# Nanobody swaps against an Aspergillus stress-response A/B barrel domain-containing protein

The target, possibly one domain of the full protein: MPVYHIALFKLKSDADPKSVRQWQDLAHAMVGKVPGLLELQAGPPVELTAPMAKGYDMGVVVLVDYVETLATFFTHPSHDEVHELYMQVCEQGSTIGYDIEF

The starting nanobody, numbered sequentially along the chain: QVQLQESGGGLVQPGGSLRLSCAASGSIDDSYLVGWYRQVPGKERELVATIHRDRPIIFADSARGRFTISRGNAKNTVYLQMNNLKPEDTAVYYCWSLNLAGDGKPTWGQGTQVTVSS

Predicted starting complex, target first:
């Protein structure tokens, strides 16, 4: 059964916009490198509904073929680069993860 | 933050067996995914196996039917039983854990060398 892995992040007040863009770009680039990773989308709240985002600044939605593929995703070398940028630009401890199997 | 310590590596002849152990500094409850990676120098690391609760998964095709991942009686130990070892299994084996209730950052052990040599 496929899984949506959904993560929401708060940016640091001093986050470098170029580093945030690089984070987003490297996350997108994981598609095709991680076996079983079907799609990844990352971006800030849509302007119209941004007040509903409750202060979260970035959303990531990942589609994988099976729940076990999340182990591959989190531990893949391409994720290391993404995680390093996450550590630079995001507040730690406020990240929300919510996974949906369908 | 859970800390991990591997043990059980060593030198073994082809066809032999080793049991790797991963000891965690705290309880690895149902919120943790735990597994093993291996890395041959100069190559990218390869996911070998995971276990969540009591559900094991073998990822490396070459390990299917030869390796088994299991939990110890206490909730702080995970084992990788490696049977019928082959020279291509030679690598540094790393235990890792991911708190599924955390930020998605894996914790890695220091690694244990497995060498399969005739």
């Amino acid at each position: 059964m496929p899984v949506y892995h959904i993560a929401l992040f708060k940016l640091k007040s001093d986050a470098d916009p170029k580093s945030v863009r690089q984070w987003q770009d490297l996350a997108h680039a994981m598609v095709g490198k991680v076996p079983g990773l079907l799609e990844l989308q990352a971006g800030p709240p849509v302007e119209l509904t941004a007040p509903m985002a409750k202060g979260y600044d970035m959303g990531v939605v990942v589609l994988v073929d099976y729940v076990e593929t999340l182990a591959t995703f989190f531990t893949h070398p391409s994720h290391d680069e993404v995680h390093e940028l996450y550590m630079q630009v995001c507040e730690q401890g406020s990240t929300i993860g919510y996974d949906i199997e369908f | 933050q859970v800390q991990l310590q591997e043990s059980g590596g060593g030198l073994v002849q082809p066809g032999g067996s080793l049991r790797l152990s991963c000891a965690a500094s705290g309880s690895i409850d149902d919120s943790y995914l735990v597994g093993w990676y291996r890395q041959v120098p100069g190559k990218e690391r390869e996911l070998v196996a995971t276990i969540h609760r009591d559900r094991p998964i073998i990822f490396a095709d070459s390990a299917r039917g030869r390796f088994t991942i299991s939990r110890g009686n206490a909730k702080n130990t995970v084992y990788l039983q490696m049977n019928n070892l082959k020279p291509e299994d030679t690598a540094v084996y790393y235990c890792w854990s991911l708190n599924l209730a955390g930020d998605g950052k894996p914790t890695w052990g220091q690694g244990t060398q497995v060498t399969v040599s005739s």

All structures and outcomes here come from model predictions, and none from experiment.

## The binder's CDR loops

What does K105V do in the binder's CDR3? It is computed to be neutral, so the starting design remains the baseline. Valine replaces a long, charged side chain with a short hydrophobic one, but neither version has a reliable pose from which to read contacts.

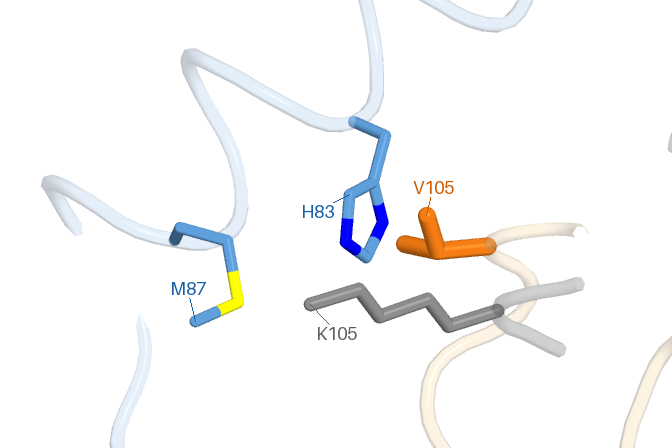
Binder swap K105V near target H83 and M87, with the old side chain gray, the new one orange and target residues blue. Dashes in these pictures mark polar contacts in a single prediction; a bond that most other predictions lack is treated as absent in the text.

How does L33F fare in CDR1? Expected affinity stays about the same, and the swap is dropped. With either leucine or an aromatic ring here, the binder's placement is uncertain.

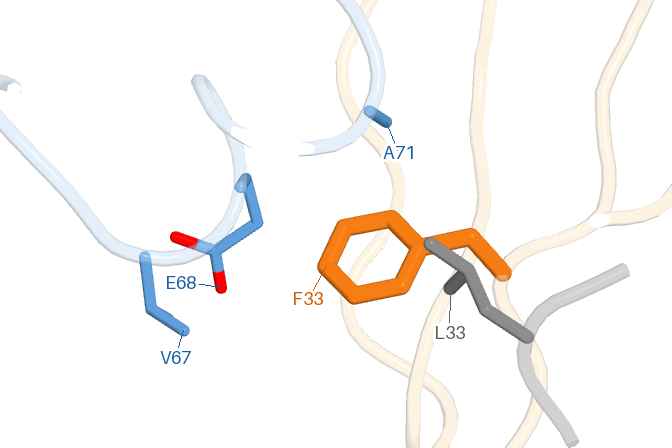
Binder swap L33F near target V67, E68 and A71.

What follows from pairing D103N with K105Q in CDR3? The pair is also computed to be neutral and is not kept. Two opposite charges become uncharged amides, and the binder still lacks a well-defined position.

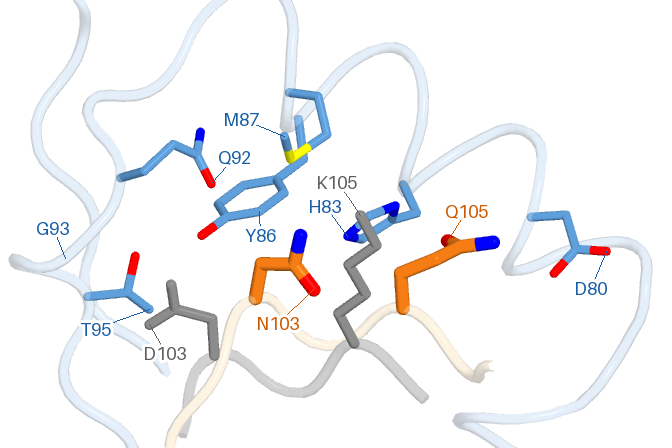
Binder swaps D103N and K105Q near target D80, H83, Y86 and M87.

What happens when R53G in CDR2 joins A101L and K105V in CDR3? This step is expected to enhance affinity, and all three swaps enter the baseline. A credible pose appears, with binder V105 against target H83, while binder G53 and L101 make no consistent contact. K105V alone made no difference, so its contact cannot simply take the credit.

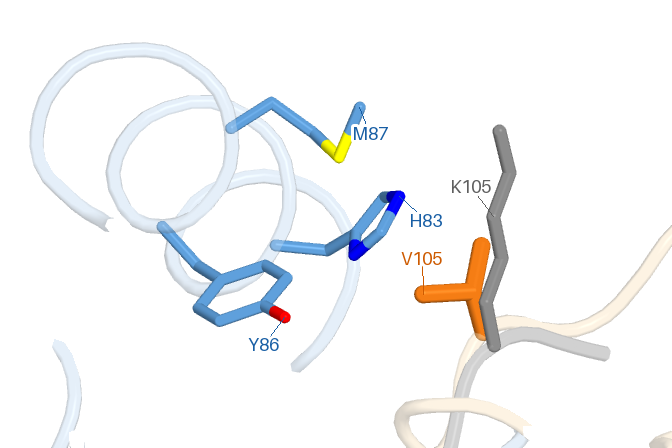
Binder swap K105V near target H83, Y86 and M87.

## CDR1 and the target helix around A71

What does L33F do in this background? Now it is computed to be favorable and is carried forward. Leucine rested on target A71 alone, whereas phenylalanine covers A71 and E68. That apparently outweighs losses elsewhere: binder I58 leaves target E68, and binder D103 gives up its hydrogen bond and packing with target Y86. Alanine's small side chain plausibly leaves room for a flat ring, an advantage that may emerge only once the binder has a settled pose.

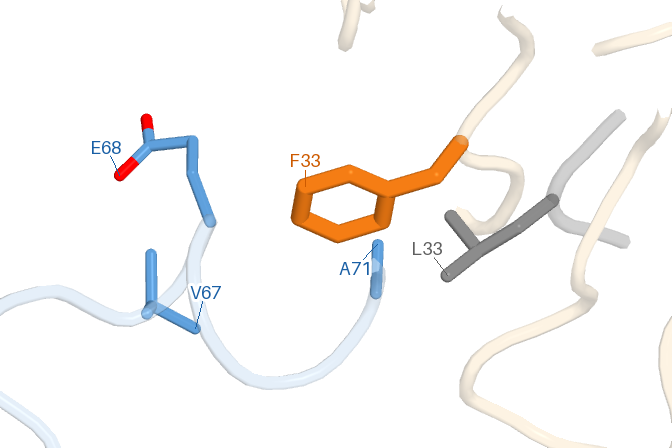
Binder swap L33F beside target V67, E68 and A71.

How does F33M compare? It is expected to reduce affinity sharply, and F33 stays. The ring's contacts with target E68 and A71 give way to an uncertain pose. Methionine is hydrophobic but flexible, which suggests that shape matters here as well as hydrophobicity.

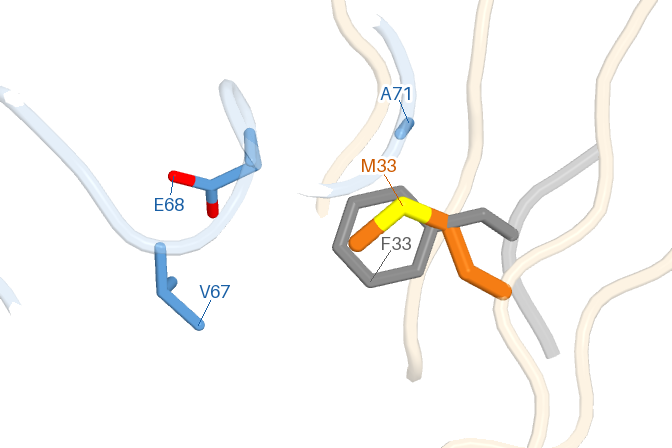
Binder swap F33M near target V67, E68 and A71.

What comes of combining F33L with G104L and P106A in CDR3? The set is computed to be unfavorable and is discarded. The pose moves, and binder L33 keeps no stable contact. Binder L104 grazes target H83 and T95 in addition to F74, which glycine already brushed, while binder A106 merely skims F74 where proline sat against target T75.

Elsewhere, binder L47 and F59 gain target A71 and E68 respectively, and binder E44 loses target P77. Removing the ring probably contributes to the decline, but this step cannot separate the three swaps.

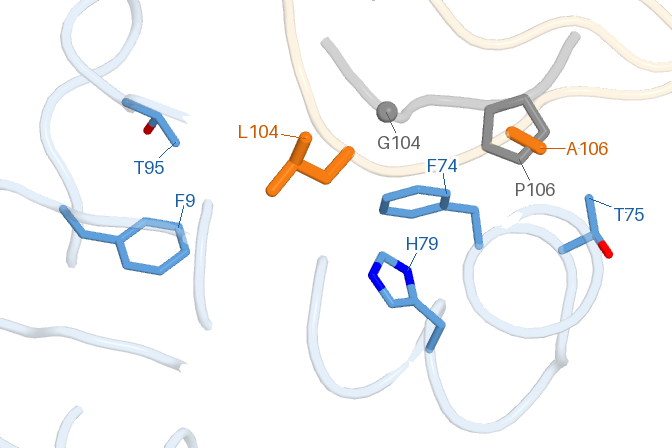
Binder swaps G104L and P106A near target F74, T75 and T95.

Where does F33W lead? The baseline holds, because tryptophan is expected to reduce affinity. It keeps target A71 but trades E68 for L70, and binder D103 regains its hydrogen bond to target Y86. The larger ring system seems to fit this stretch of helix less well than phenylalanine.

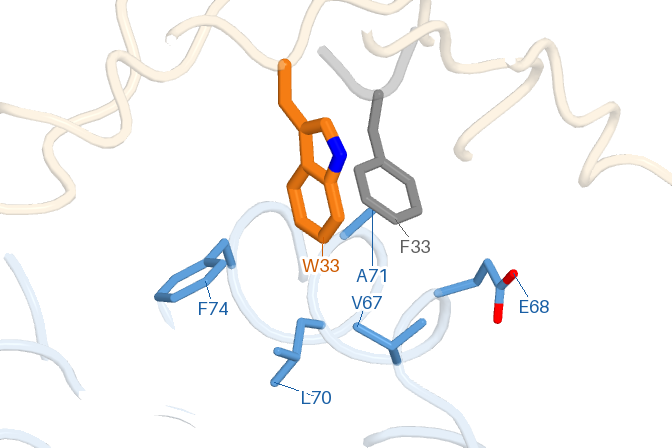
Binder swap F33W beside target E68, L70 and A71.

What about F33R? It is computed to be strongly unfavorable and is set aside. Arginine could in principle pair with target E68, yet no dependable pose remains. A flexible, charged chain is probably a poor substitute for a ring lying across E68 and A71.

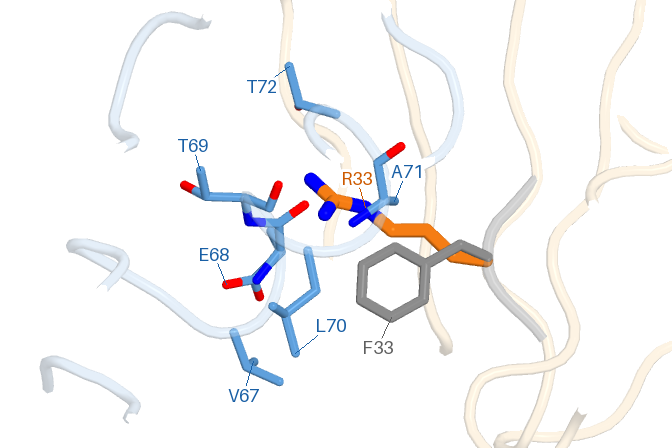
Binder swap F33R, overlaid on the earlier design's pose, near target E68, A71 and T72.

## CDR2 and the CDR3 residues facing F74 and T75

What is the effect of P56G in CDR2? The swap is expected to enhance affinity and joins the baseline. Neither residue touches the target consistently, and neighboring binder I57 loses its contact with target E68, so contacts do not explain the gain. Exchanging rigid proline for flexible glycine may let the loop relax.

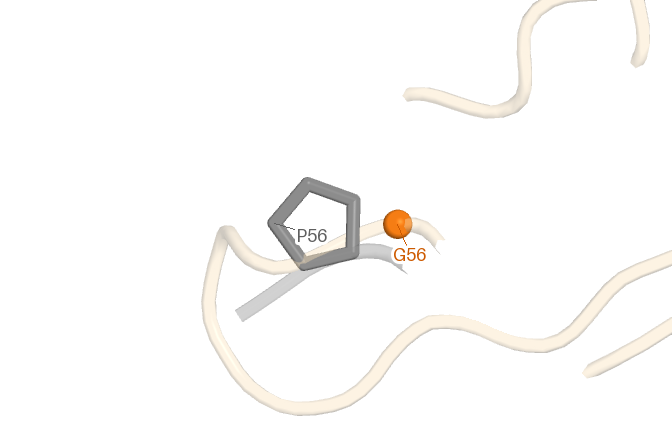
Binder swap P56G, with no target residue close enough to draw.

How does CDR3 respond to L98T? A large reduction in affinity is expected, so leucine is retained. Binder L98 bridges target A71 and F74, while the shorter, more polar threonine reaches only A71. Binder F33 picks up target V67, but that apparently cannot replace hydrophobic packing against the F74 ring.

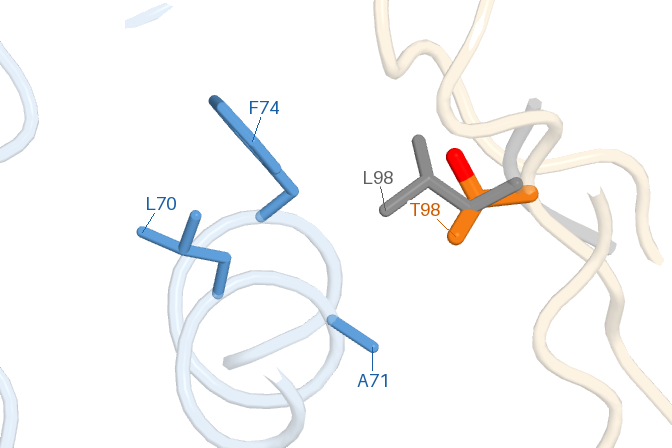
Binder swap L98T beside target L70, A71 and F74.

What does P106V bring? It is computed to be unfavorable, and proline stays. Valine preserves proline's contact with target T75 and adds F74, while binder I57 returns to target E68. Extra contacts cannot readily explain a decline; perhaps proline's constrained backbone holds CDR3 in a useful shape.

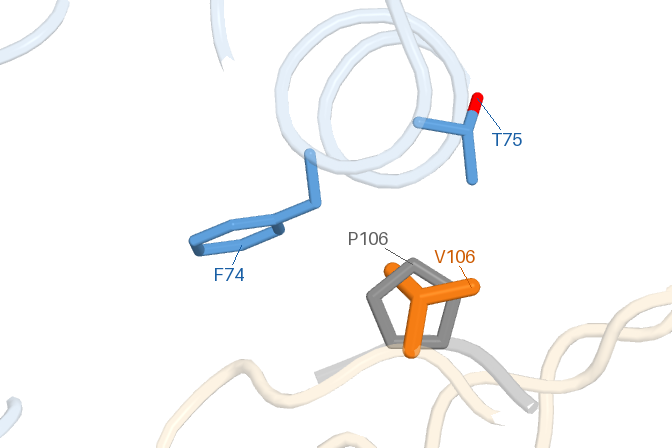
Binder swap P106V beside target F74 and T75.

## The margins of the interface

How does V34M in CDR1 turn out? It is computed to be favorable and becomes part of the baseline. Neither valine nor methionine holds a contact with the target. Any benefit is presumably indirect, perhaps through packing within the nanobody that supports the adjacent F33.

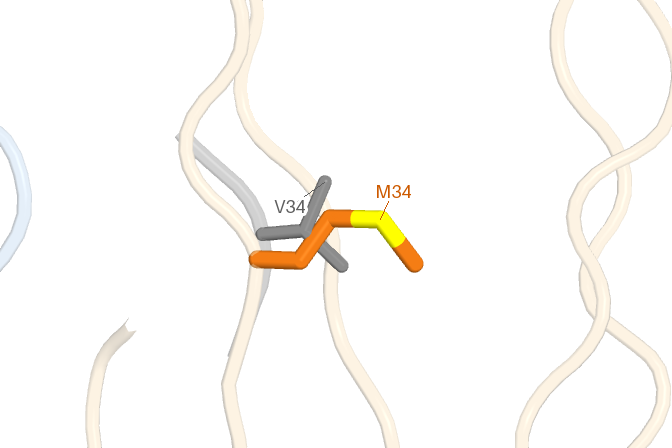
Binder swap V34M, with no target residue within drawing range.

What happens when G53R restores the original CDR2 residue? Affinity is expected to be essentially unchanged, and the baseline keeps glycine. Neither residue engages the target steadily. Although R53G belonged to a favorable trio, glycine appears dispensable in this background.

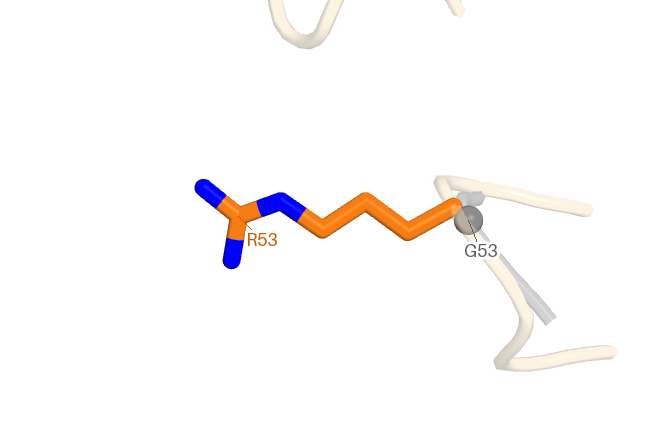
Binder swap G53R, with no target residue near enough to show.

What does G104K change in CDR3? The swap is computed to be neutral and is not adopted. Lysine lies against target F74, which glycine only brushes. The cost of restraining a long, charged side chain may offset that added contact.

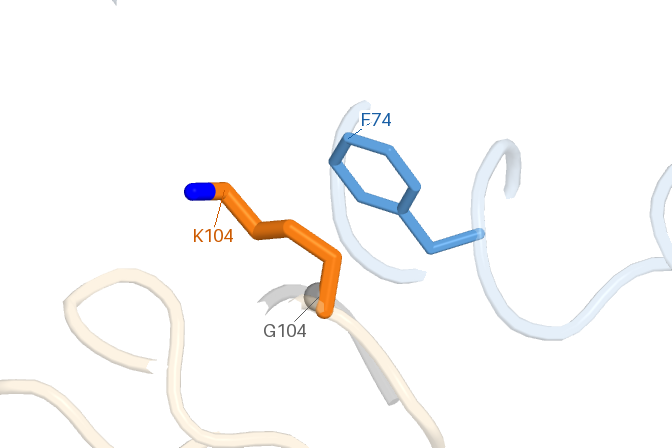
Binder swap G104K beside target F74.

How do F59Y in CDR2 and G104S in CDR3 perform together? They are expected to enhance affinity, and both are kept. Binder position 59 loses its faint contact with target T72, while binder S104 settles against target F74 more closely than glycine did. Binder L100 gains target L70, and binder L47 and W96 lose target T72 and A71 respectively. Neither swap is tested alone, and lysine at 104 reached F74 without benefit, so the source of the gain remains open.

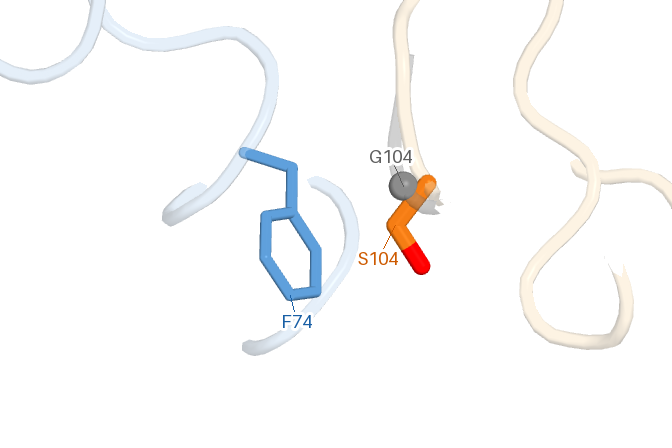
Binder swap G104S beside target F74.

## The whole interface

The best design carries L33F, V34M, R53G, P56G, F59Y, A101L, G104S and K105V. It is computed to be far more favorable than the start, and its interface is predicted with confidence.

Its sequence: QVQLQESGGGLVQPGGSLRLSCAASGSIDDSYFMGWYRQVPGKERELVATIHGDRGIIYADSARGRFTISRGNAKNTVYLQMNNLKPEDTAVYYCWSLNLLGDSVPTWGQGTQVTVSS

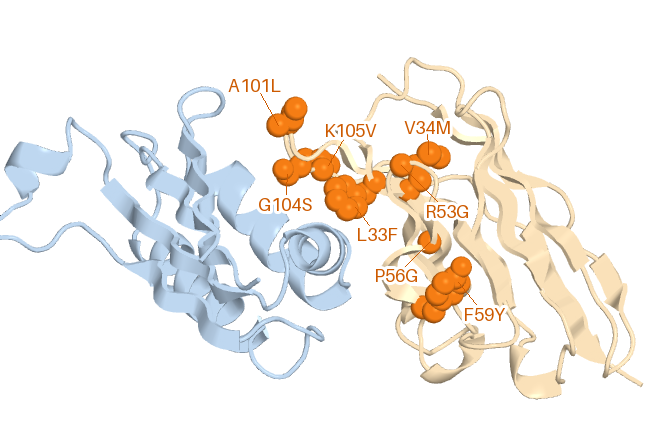
The final complex, with the target pale blue, the binder pale orange and side chains that differ from the start as orange spheres.

The predictions favor hydrophobic coverage of the target's helical surface from E68 to T75. Binder F33 lies across target E68 and A71, and binder I57 again meets E68. Binder L98 spans target A71 and F74, binder L100 covers target L70 and F74, and binder S104 adds to the packing on F74. Binder W96 and P106 rest against target T75.

The framework supplies polar contacts, though no step tests them. Binder Y37 packs against target T75 and hydrogen-bonds to its side chain and backbone. Binder R45 also bonds to that backbone, forms a salt bridge with target D80 and, along with binder E44, lies against target P77.

The clearest predicted preferences are a single aromatic ring at binder position 33, a hydrophobic side chain long enough to reach target F74 at 98, and proline at 106. Away from direct contact, methionine at 34 and glycine at 56 are favored. The predictions argue against flexible, charged or oversized replacements at 33, a short polar residue at 98, and trading away P106 merely to add contacts.